Substitutions in a nanobody directed at Imm1

The site on Imm1, an immunity protein from Bacteroidota, posed a problem of mixed chemistry. Its helices placed nonpolar side chains, which favor burial, beside charged and polar groups, which need water or a hydrogen-bonding partner. A binder had to cover the former without stranding the latter. All structures and binding outcomes described here were computed rather than measured.

Target sequence: MNNIRVTFLDKIDNEMTGSKEALDLFINLDKDDLIYSNTGYFQSGISDESSIILHFSILNKESISFRYDENIPNTREGKSWYTSNGKQNLKMIDAGDENYVPENSFLPLHLSLALITAFFNDPREKPDMVSWSDVNDFDD

Starting nanobody sequence: EVQLVESGGGLVQAGGSLRLSCAASGSTVSGSFGGWYRQAPGKQRVVVASILTPDLTVYSNSVKGRFTISRDNAKNTVYLQMNSLKPEDTAVYYCWLLTPGGQPYWGQGTQVTVSS

A model of the two together, with the target as the first chain:
């Protein structure tokens, strides 16, 4: 069992969670849950010297963008990747509340549940059931 | 090539039960994520249940306690046992499978109609 904490919309702030509880949040998401916040993250319980974070931005229940962050200790550097549907579209769009993510980064719910399950199984590996794009591909 | 064939749908009175089957060929259900979603007339497709590991199943609140997703690796089949059916469960039910390596597959759907 990995030590994962979740921040979910405006409803949960940095609490320990298991995979079933996390998946229940997504499968039972209601559009009214998104009124005040559409973002959150899962953070691995790695030491304060390094962290692995899976961010999410929710356009709606069937369109969820993820970003995988790997922070390098004692530097201002990190590596980050967005999910990708494989299309070569570099356009950024507003997922809500001026939260911009790549247009090609959204996953349907069933893939989102699979991705979250894989993250809980081993947060140190980017889940391989989806494609990933380096965030620098979108920076000018 | 992976193919998914759903069966077990039909017309049933409220309070009744049905068992949907999703038989897979071209890949195994063992090691795959599986699930069911449904689409009612004029509505968007919604996920009803997913089986992500043998011990990790998740359900929408609308079906929790009434529906059970399972798989039988020997028959290469994913099931959805639907009990205490309600008219609002009327929909086309689709199974899906996400194989190791990340490719999703869908069945063609099976109609479930629950009369009052």
């Amino acid at each position: 069992m990995n030590n994962i904490r979740v921040t979910f919309l405006d409803k949960i702030d940095n609490e320990m969670t298991g995979s079933k509880e996390a998946l229940d949040l997504f499968i039972n998401l209601d559009k009214d849950d998104l009124i005040y916040s559409n973002t959150g993250y899962f953070q691995s319980g790695i030491s304060d010297e390094s962290s692995i974070i899976l961010h999410f931005s929710i356009l709606n229940k069937e369109s969820i963008s993820f970003r995988y962050d790997e922070n390098i200790p004692n530097t201002r550097e990190g590596k980050s990747w967005y999910t990708s549907n494989g299309k070569q579209n570099l356009k950024m769009i507003d997922a809500g509340d001026e939260n911009y993510v790549p247009e090609n980064s959204f996953l349907p719910l069933h893939l989102s549940l699979a991705l979250i399950t894989a993250f809980f199984n081993d947060p140190r590996e980017k889940p391989d059931m989806v494609s990933w794009s380096d965030v620098n591909d979108f920076d000018d | 090539e992976v193919q998914l064939v759903e069966s077990g749908g039909g017309l049933v009175q409220a309070g009744g039960s049905l068992r949907l089957s999703c038989a897979a060929s071209g890949s195994t259900v063992s090691g795959s994520f599986g699930g069911w979603y449904r689409q009612a007339p004029g509505k968007q497709r919604v996920v009803v249940a997913s089986i992500l590991t043998p011990d990790l199943t998740v359900y929408s609140n609308s079906v929790k306690g009434r529906f059970t997703i399972s798989r039988d690796n020997a028959k290469n089949t994913v099931y959805l046992q639907m009990n205490s059916l309600k008219p609002e469960d009327t929909a086309v039910y689709y199974c899906w499978l996400l194989t190791p390596g990340g490719q999703p597959y869908w069945g063609q759907g099976t109609q479930v109609t629950v009369s009052s």

Numbering runs sequentially along each chain, following no antibody scheme. Each variant was made from, and compared with, the best design so far, called the baseline.

1. The first variant had leucine in place of Phe33 in the binder's CDR1 loop and isoleucine in place of Leu56 in CDR2. Phe33 had rested against target Ala114, and Leu56 against target Lys20 and Leu23. Relative to the baseline, predicted affinity was sharply lowered. No reliable binding geometry emerged, and neither substitution could be blamed individually.

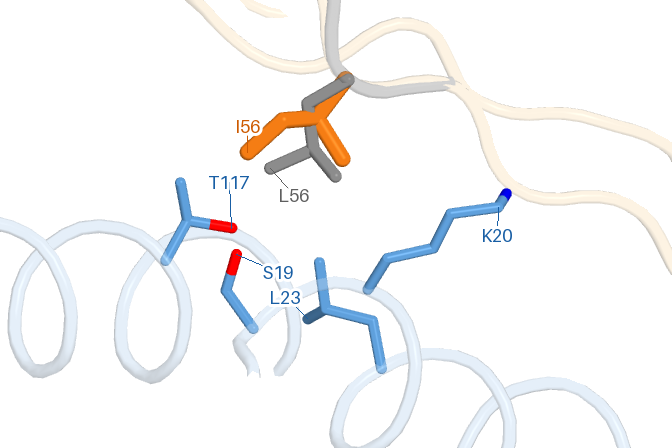
Isoleucine (orange) in place of binder Leu56 (gray), with target Ser19, Lys20, Leu23 and Thr117 in blue. Here and below, any dashes link polar atoms that lie close in one sampled model; only those that persist from model to model count as bonds in the text.

2. Valine stood in place of Leu52, a CDR2 residue that had contacted target Leu23 and Thr117. This variant was predicted to associate far less readily than the baseline. Its placement was uncertain, but valine, one carbon shorter, may have failed to span those partners.

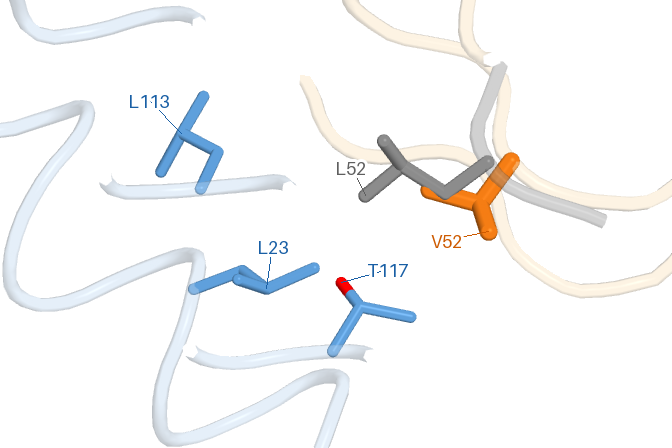
Valine in place of binder Leu52, with target Leu23, Leu113 and Thr117.

3. CDR2 received lysine in place of Ser50, which had grazed target Leu113, and phenylalanine in place of Leu56, which had lain against target Lys20 and Leu23. The modelled bond with the target was much weaker than in the baseline. Without a dependable structure, a buried charge and a crowding ring remained only possible explanations.

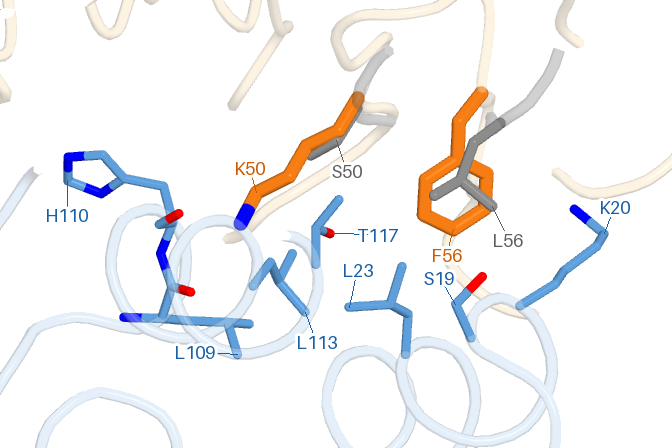
Lysine and phenylalanine in place of binder Ser50 and Leu56, overlaid on the baseline pose, with target residues including Lys20, Leu23 and Leu113.

4. Tyrosine in place of Leu56, the neighbor of target Lys20 and Leu23, came with valine in place of Leu98, which had reached from CDR3 to target Leu111 and Met129. Predicted affinity decreased steeply from the baseline. The complex was too uncertain to show which substitution mattered.

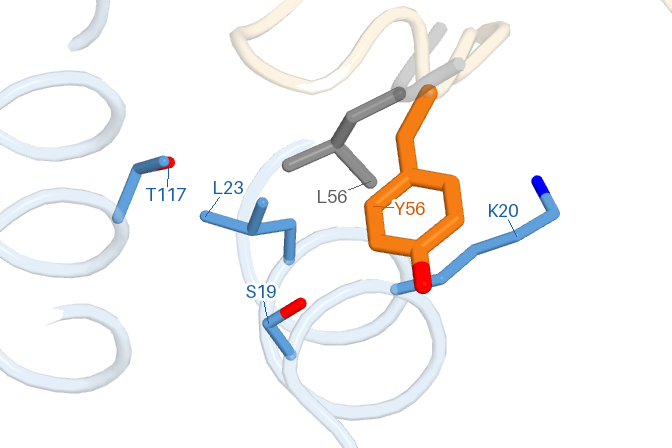
Tyrosine in place of binder Leu56, with target Ser19, Lys20, Leu23 and Thr117.

5. Glutamate in place of Leu56 was tried alone, at the contact with target Lys20 and Leu23. Computed affinity was greatly lowered, and no trustworthy pose was found. Although an acid can pair with lysine, leucine had probably been more useful covering nonpolar surface, including the lysine's hydrocarbon stem.

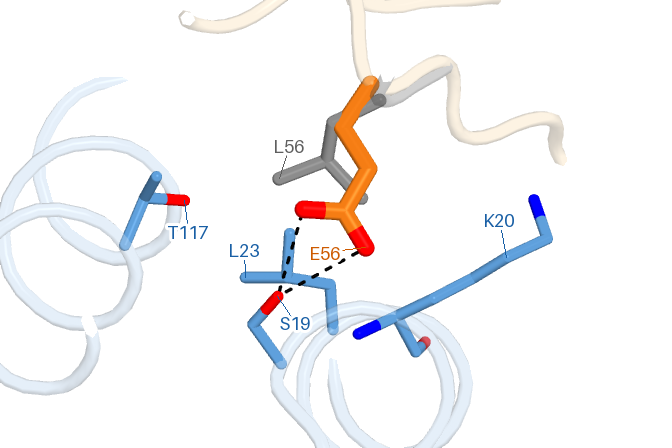
Glutamate in place of binder Leu56, with target Ser19, Lys20, Leu23 and Thr117.

6. Arginine went in place of Gly102, a CDR3 residue that had brushed target Met129. The variant was expected to associate less readily than the baseline. The arginine found no lasting partner. Binder Phe33 gained contact with target Met129 and binder Tyr37 hydrogen-bonded to target His110, but binder Leu98 left target Leu111. Losing a flexible glycine may have shifted the loop.

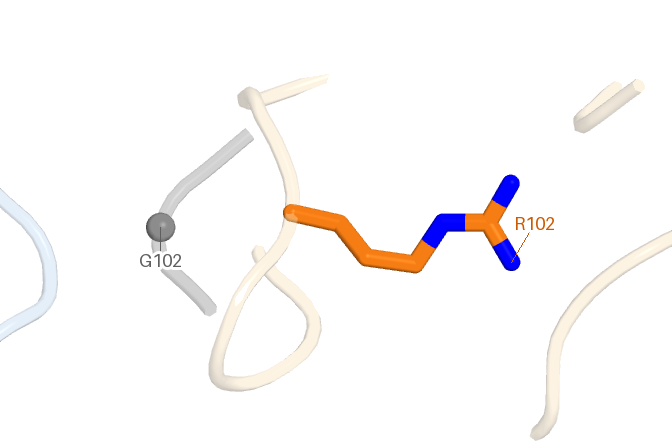
Arginine in place of binder Gly102, with the baseline overlaid on the new pose and no target residue near enough to draw.

7. This variant carried isoleucine in place of Leu52, which had met target Leu23 and Thr117, and valine in place of Leu98, which had met target Leu111 and Met129. Its predicted bond was far weaker than the baseline's, with no credible placement. Both new side chains remained nonpolar but branched nearer the backbone, suggesting that shape mattered at one or both positions.

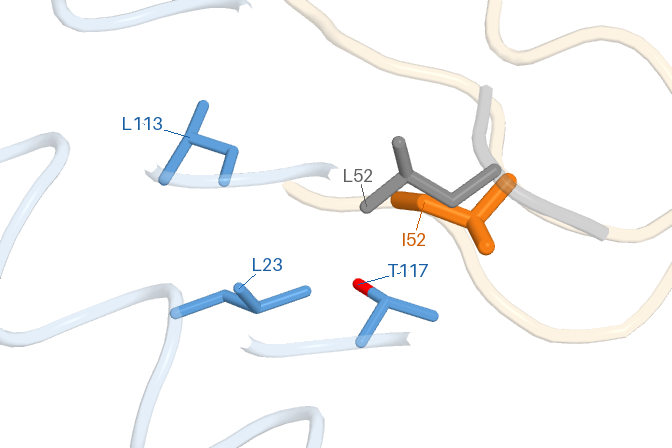
Isoleucine in place of binder Leu52, with target Leu23, Leu113 and Thr117.

8. Aspartate in place of Leu56, beside target Lys20 and Leu23, accompanied lysine in place of Gly101, a CDR3 residue without a stable contact. Predicted affinity decreased. Asp56 only skimmed target Ser19, Lys101 grazed target Asp128 and Met129, and binder Phe33 gained contact with that methionine. The lost leucine packing probably outweighed these additions, and the starting design remained the baseline.

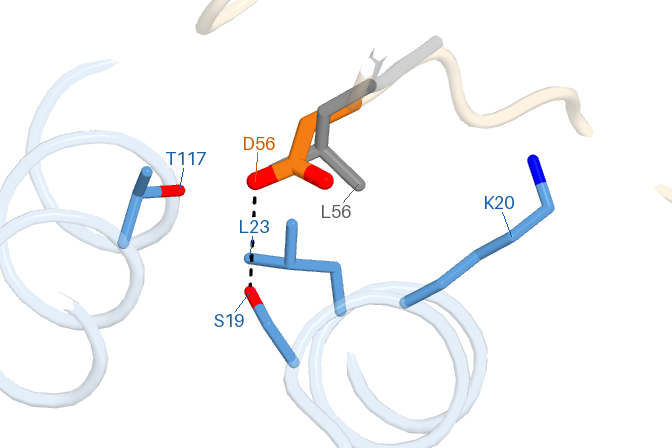
Aspartate in place of binder Leu56, with target Ser19, Lys20, Leu23 and Thr117.

9. Tyrosine was put in place of Trp96, a CDR3 residue that had leaned on target His110. Predicted affinity was raised, and this variant became the baseline. Tyr96 kept the histidine contact, while binder Leu52 lost its contact with target Leu23. The smaller ring may have fitted more comfortably, but the contacts did not explain the gain.

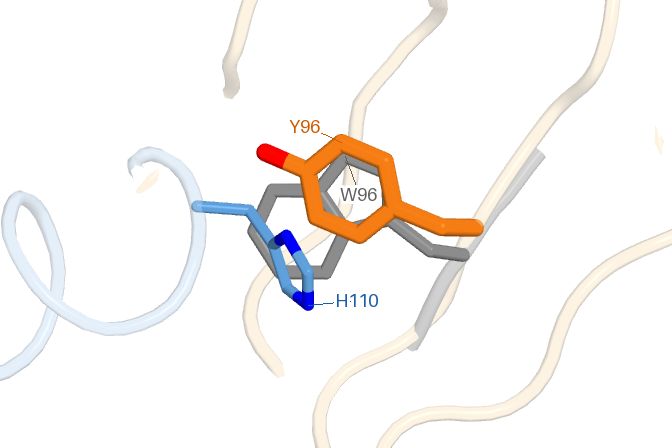
Tyrosine in place of binder Trp96, with target His110.

10. Proline stood in place of Leu98, which had packed against target Leu111. This variant was predicted to associate far less readily than the Tyr96 baseline. Pro98 held no steady contact, binder Trp106 left target His110, and binder Tyr59 lost a backbone hydrogen bond to target Asn28. New contacts from binder Tyr37 and Leu52 did not compensate. Proline probably both removed packing and constrained the loop.

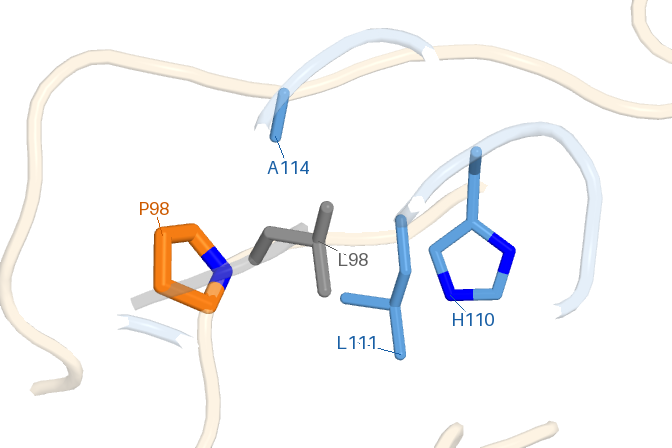
Proline in place of binder Leu98, with target His110, Leu111 and Ala114.

11. Histidine in place of Leu56, the partner of target Lys20 and Leu23, was combined with asparagine in place of Pro104, a CDR3 residue that had grazed target His110. The computed bond was much weaker than in the baseline. Asn104 packed against that target histidine and hydrogen-bonded to it, but His56 merely brushed target Ser19. Binder Leu52 traded target Thr117 for Leu23, and binder Trp106 left target His110. Lost packing at position 56 was a plausible cause, though not an isolated one.

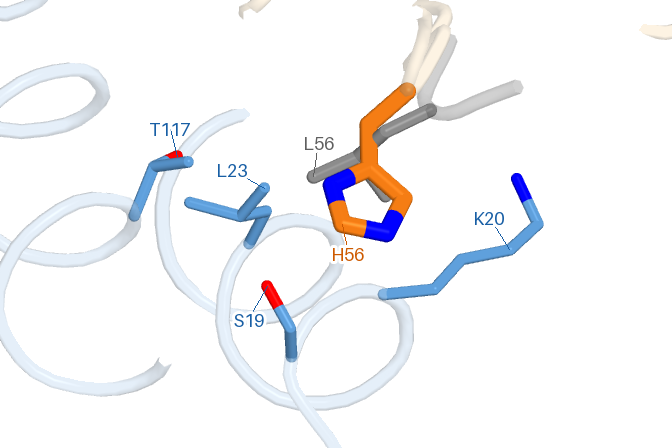
Histidine in place of binder Leu56, with target Ser19, Lys20, Leu23 and Thr117.

12. Glutamate went in place of Val58, which had joined CDR2 to target Leu23 and Ile27, and lysine in place of Gly102, which had lightly touched target Leu111 and Met129. Predicted affinity decreased greatly, and the binder could not be placed reliably. Burying an acid against nonpolar residues would be costly, although the lysine may also have contributed.

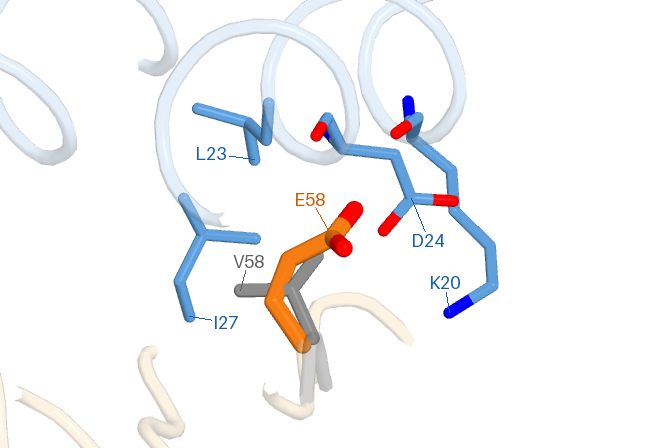
Glutamate in place of binder Val58, overlaid on the baseline pose, with target Lys20, Leu23, Asp24 and Ile27.

13. Tyrosine in place of Phe33 added a hydroxyl to the ring resting on target Ala114. Predicted affinity was neither appreciably raised nor lowered, and the baseline kept phenylalanine. Tyr33 preserved the alanine contact, while binder Leu52 regained target Leu23 and binder Trp106 lost target His110. The ring seemed to do the work, with little help from the hydroxyl.

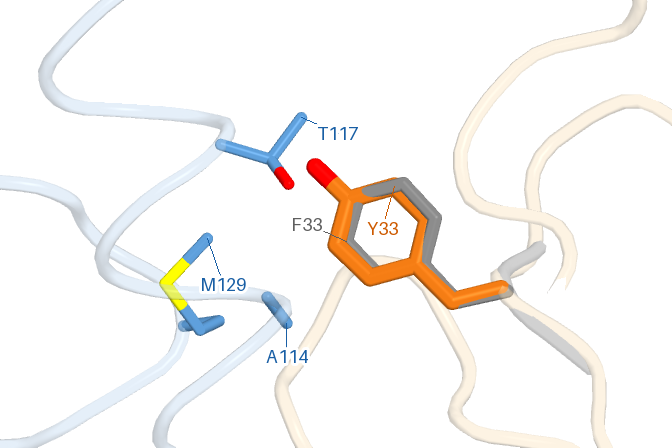
Tyrosine in place of binder Phe33, with target Ala114, Thr117 and Met129.

14. CDR3 received alanine in place of Gly101 and aspartate in place of Pro104, which had only grazed target Met129 and His110, respectively. The variant was predicted to associate more readily, and both substitutions joined Tyr96 in the baseline. Asp104 hydrogen-bonded to target His110, while Ala101 skimmed target Asp128 and Met129. Binder Phe33 gained target Met129, and binder Leu52 regained target Leu23. A carboxylate suits histidine as a hydrogen-bond acceptor, but either substitution could have helped.

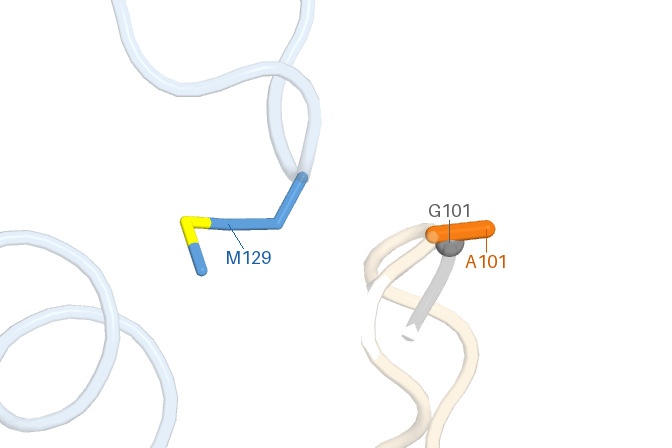
Alanine in place of binder Gly101, with target Met129.

15. Phenylalanine in place of Leu98, which now lay against target His110 and Leu111, came with aspartate in place of Gly102, which had brushed target Met129. The modelled bond was far weaker than in the baseline. No convincing complex emerged, so the ring's bulk and the loss of glycine both remained suspects.

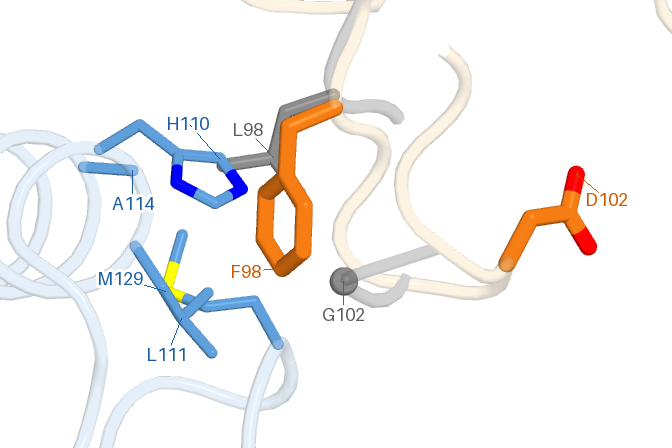
Phenylalanine and aspartate in place of binder Leu98 and Gly102, overlaid on the baseline pose, with target His110, Leu111, Ala114 and Met129.

16. Glycine was put in place of Asp104, the hydrogen-bond partner of target His110. Predicted affinity decreased from the baseline. Gly104 made no stable contact, and the other contacts were unchanged. This supported a contribution from the aspartate's hydrogen bond, although glycine may also have loosened the loop.

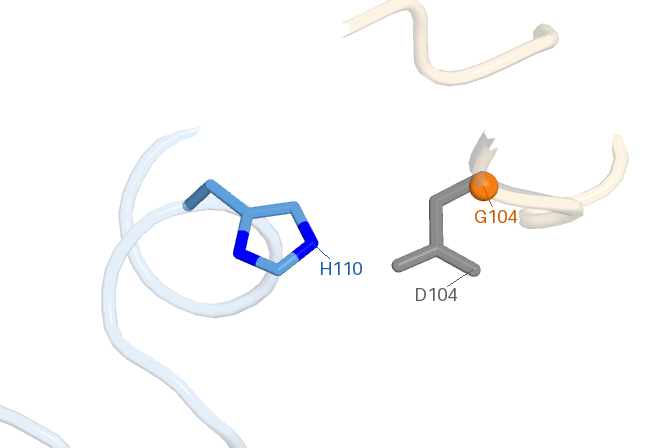
Glycine in place of binder Asp104, with target His110.

17. CDR2 carried tyrosine in place of Leu56, which had covered target Lys20 and Leu23, and lysine in place of Tyr59, which had made a backbone hydrogen bond to target Asn28. Predicted affinity was sharply lowered. Tyr56 only grazed target Ser19, and Lys59 only brushed target Ile27 and Asn28. Binder Phe33 lost target Met129, and binder Leu52 lost target Leu113 and Thr117, suggesting a disturbance that spread beyond the two substituted positions.

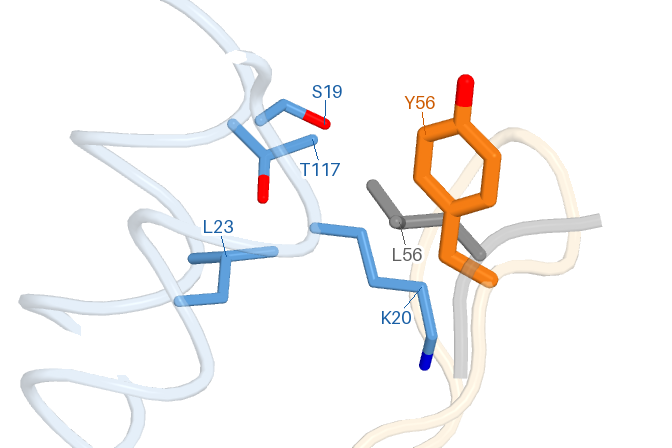
Tyrosine in place of binder Leu56, with target Ser19, Lys20, Leu23 and Thr117.

The best design was variant 14, with tyrosine in place of Trp96, alanine in place of Gly101 and aspartate in place of Pro104. It was predicted to bind far better than the starting nanobody, through a confidently modelled interface.

Final sequence: EVQLVESGGGLVQAGGSLRLSCAASGSTVSGSFGGWYRQAPGKQRVVVASILTPDLTVYSNSVKGRFTISRDNAKNTVYLQMNSLKPEDTAVYYCYLLTPAGQDYWGQGTQVTVSS

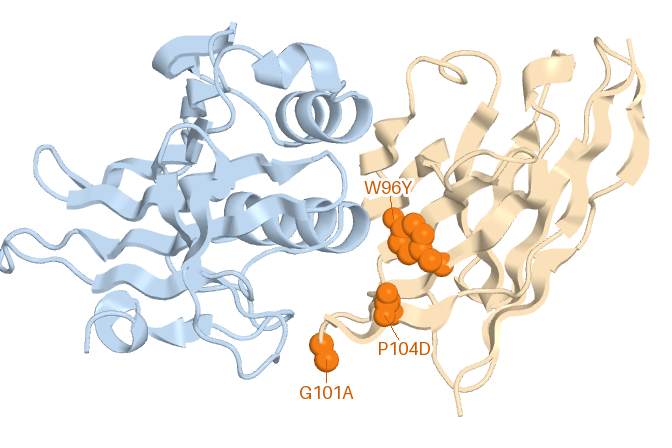
The final complex, with Imm1 in pale blue, the nanobody in pale orange and the side chains that differ from the start as orange spheres.

The predictions favored a closely fitted nonpolar core. Binder Leu52, Leu56 and Val58 gathered around target Leu23, binder Val47 met target Ile27 and Leu109, and binder Leu98 met target Leu111. Either phenylalanine or tyrosine at binder position 33 suited target Ala114. Polar contacts completed the interface, linking binder Thr57 to target Lys20, binder Tyr59 and Asn61 to target Asn28, binder Lys64 to target Asp24, and binder Tyr37 to target Glu62.

The predicted gains came in CDR3 around target His110, which favored tyrosine at binder position 96 and a hydrogen-bonding aspartate at 104, with Trp106 packed alongside. The predictions argued against shortening Leu52, putting an acid at 56, proline at 98 or arginine at 102. Every variant that replaced Leu52, Leu56, Val58, Leu98 or Gly102 fared worse, though often with a second substitution present, so the models favored keeping those residues and refining the contacts around the target histidine.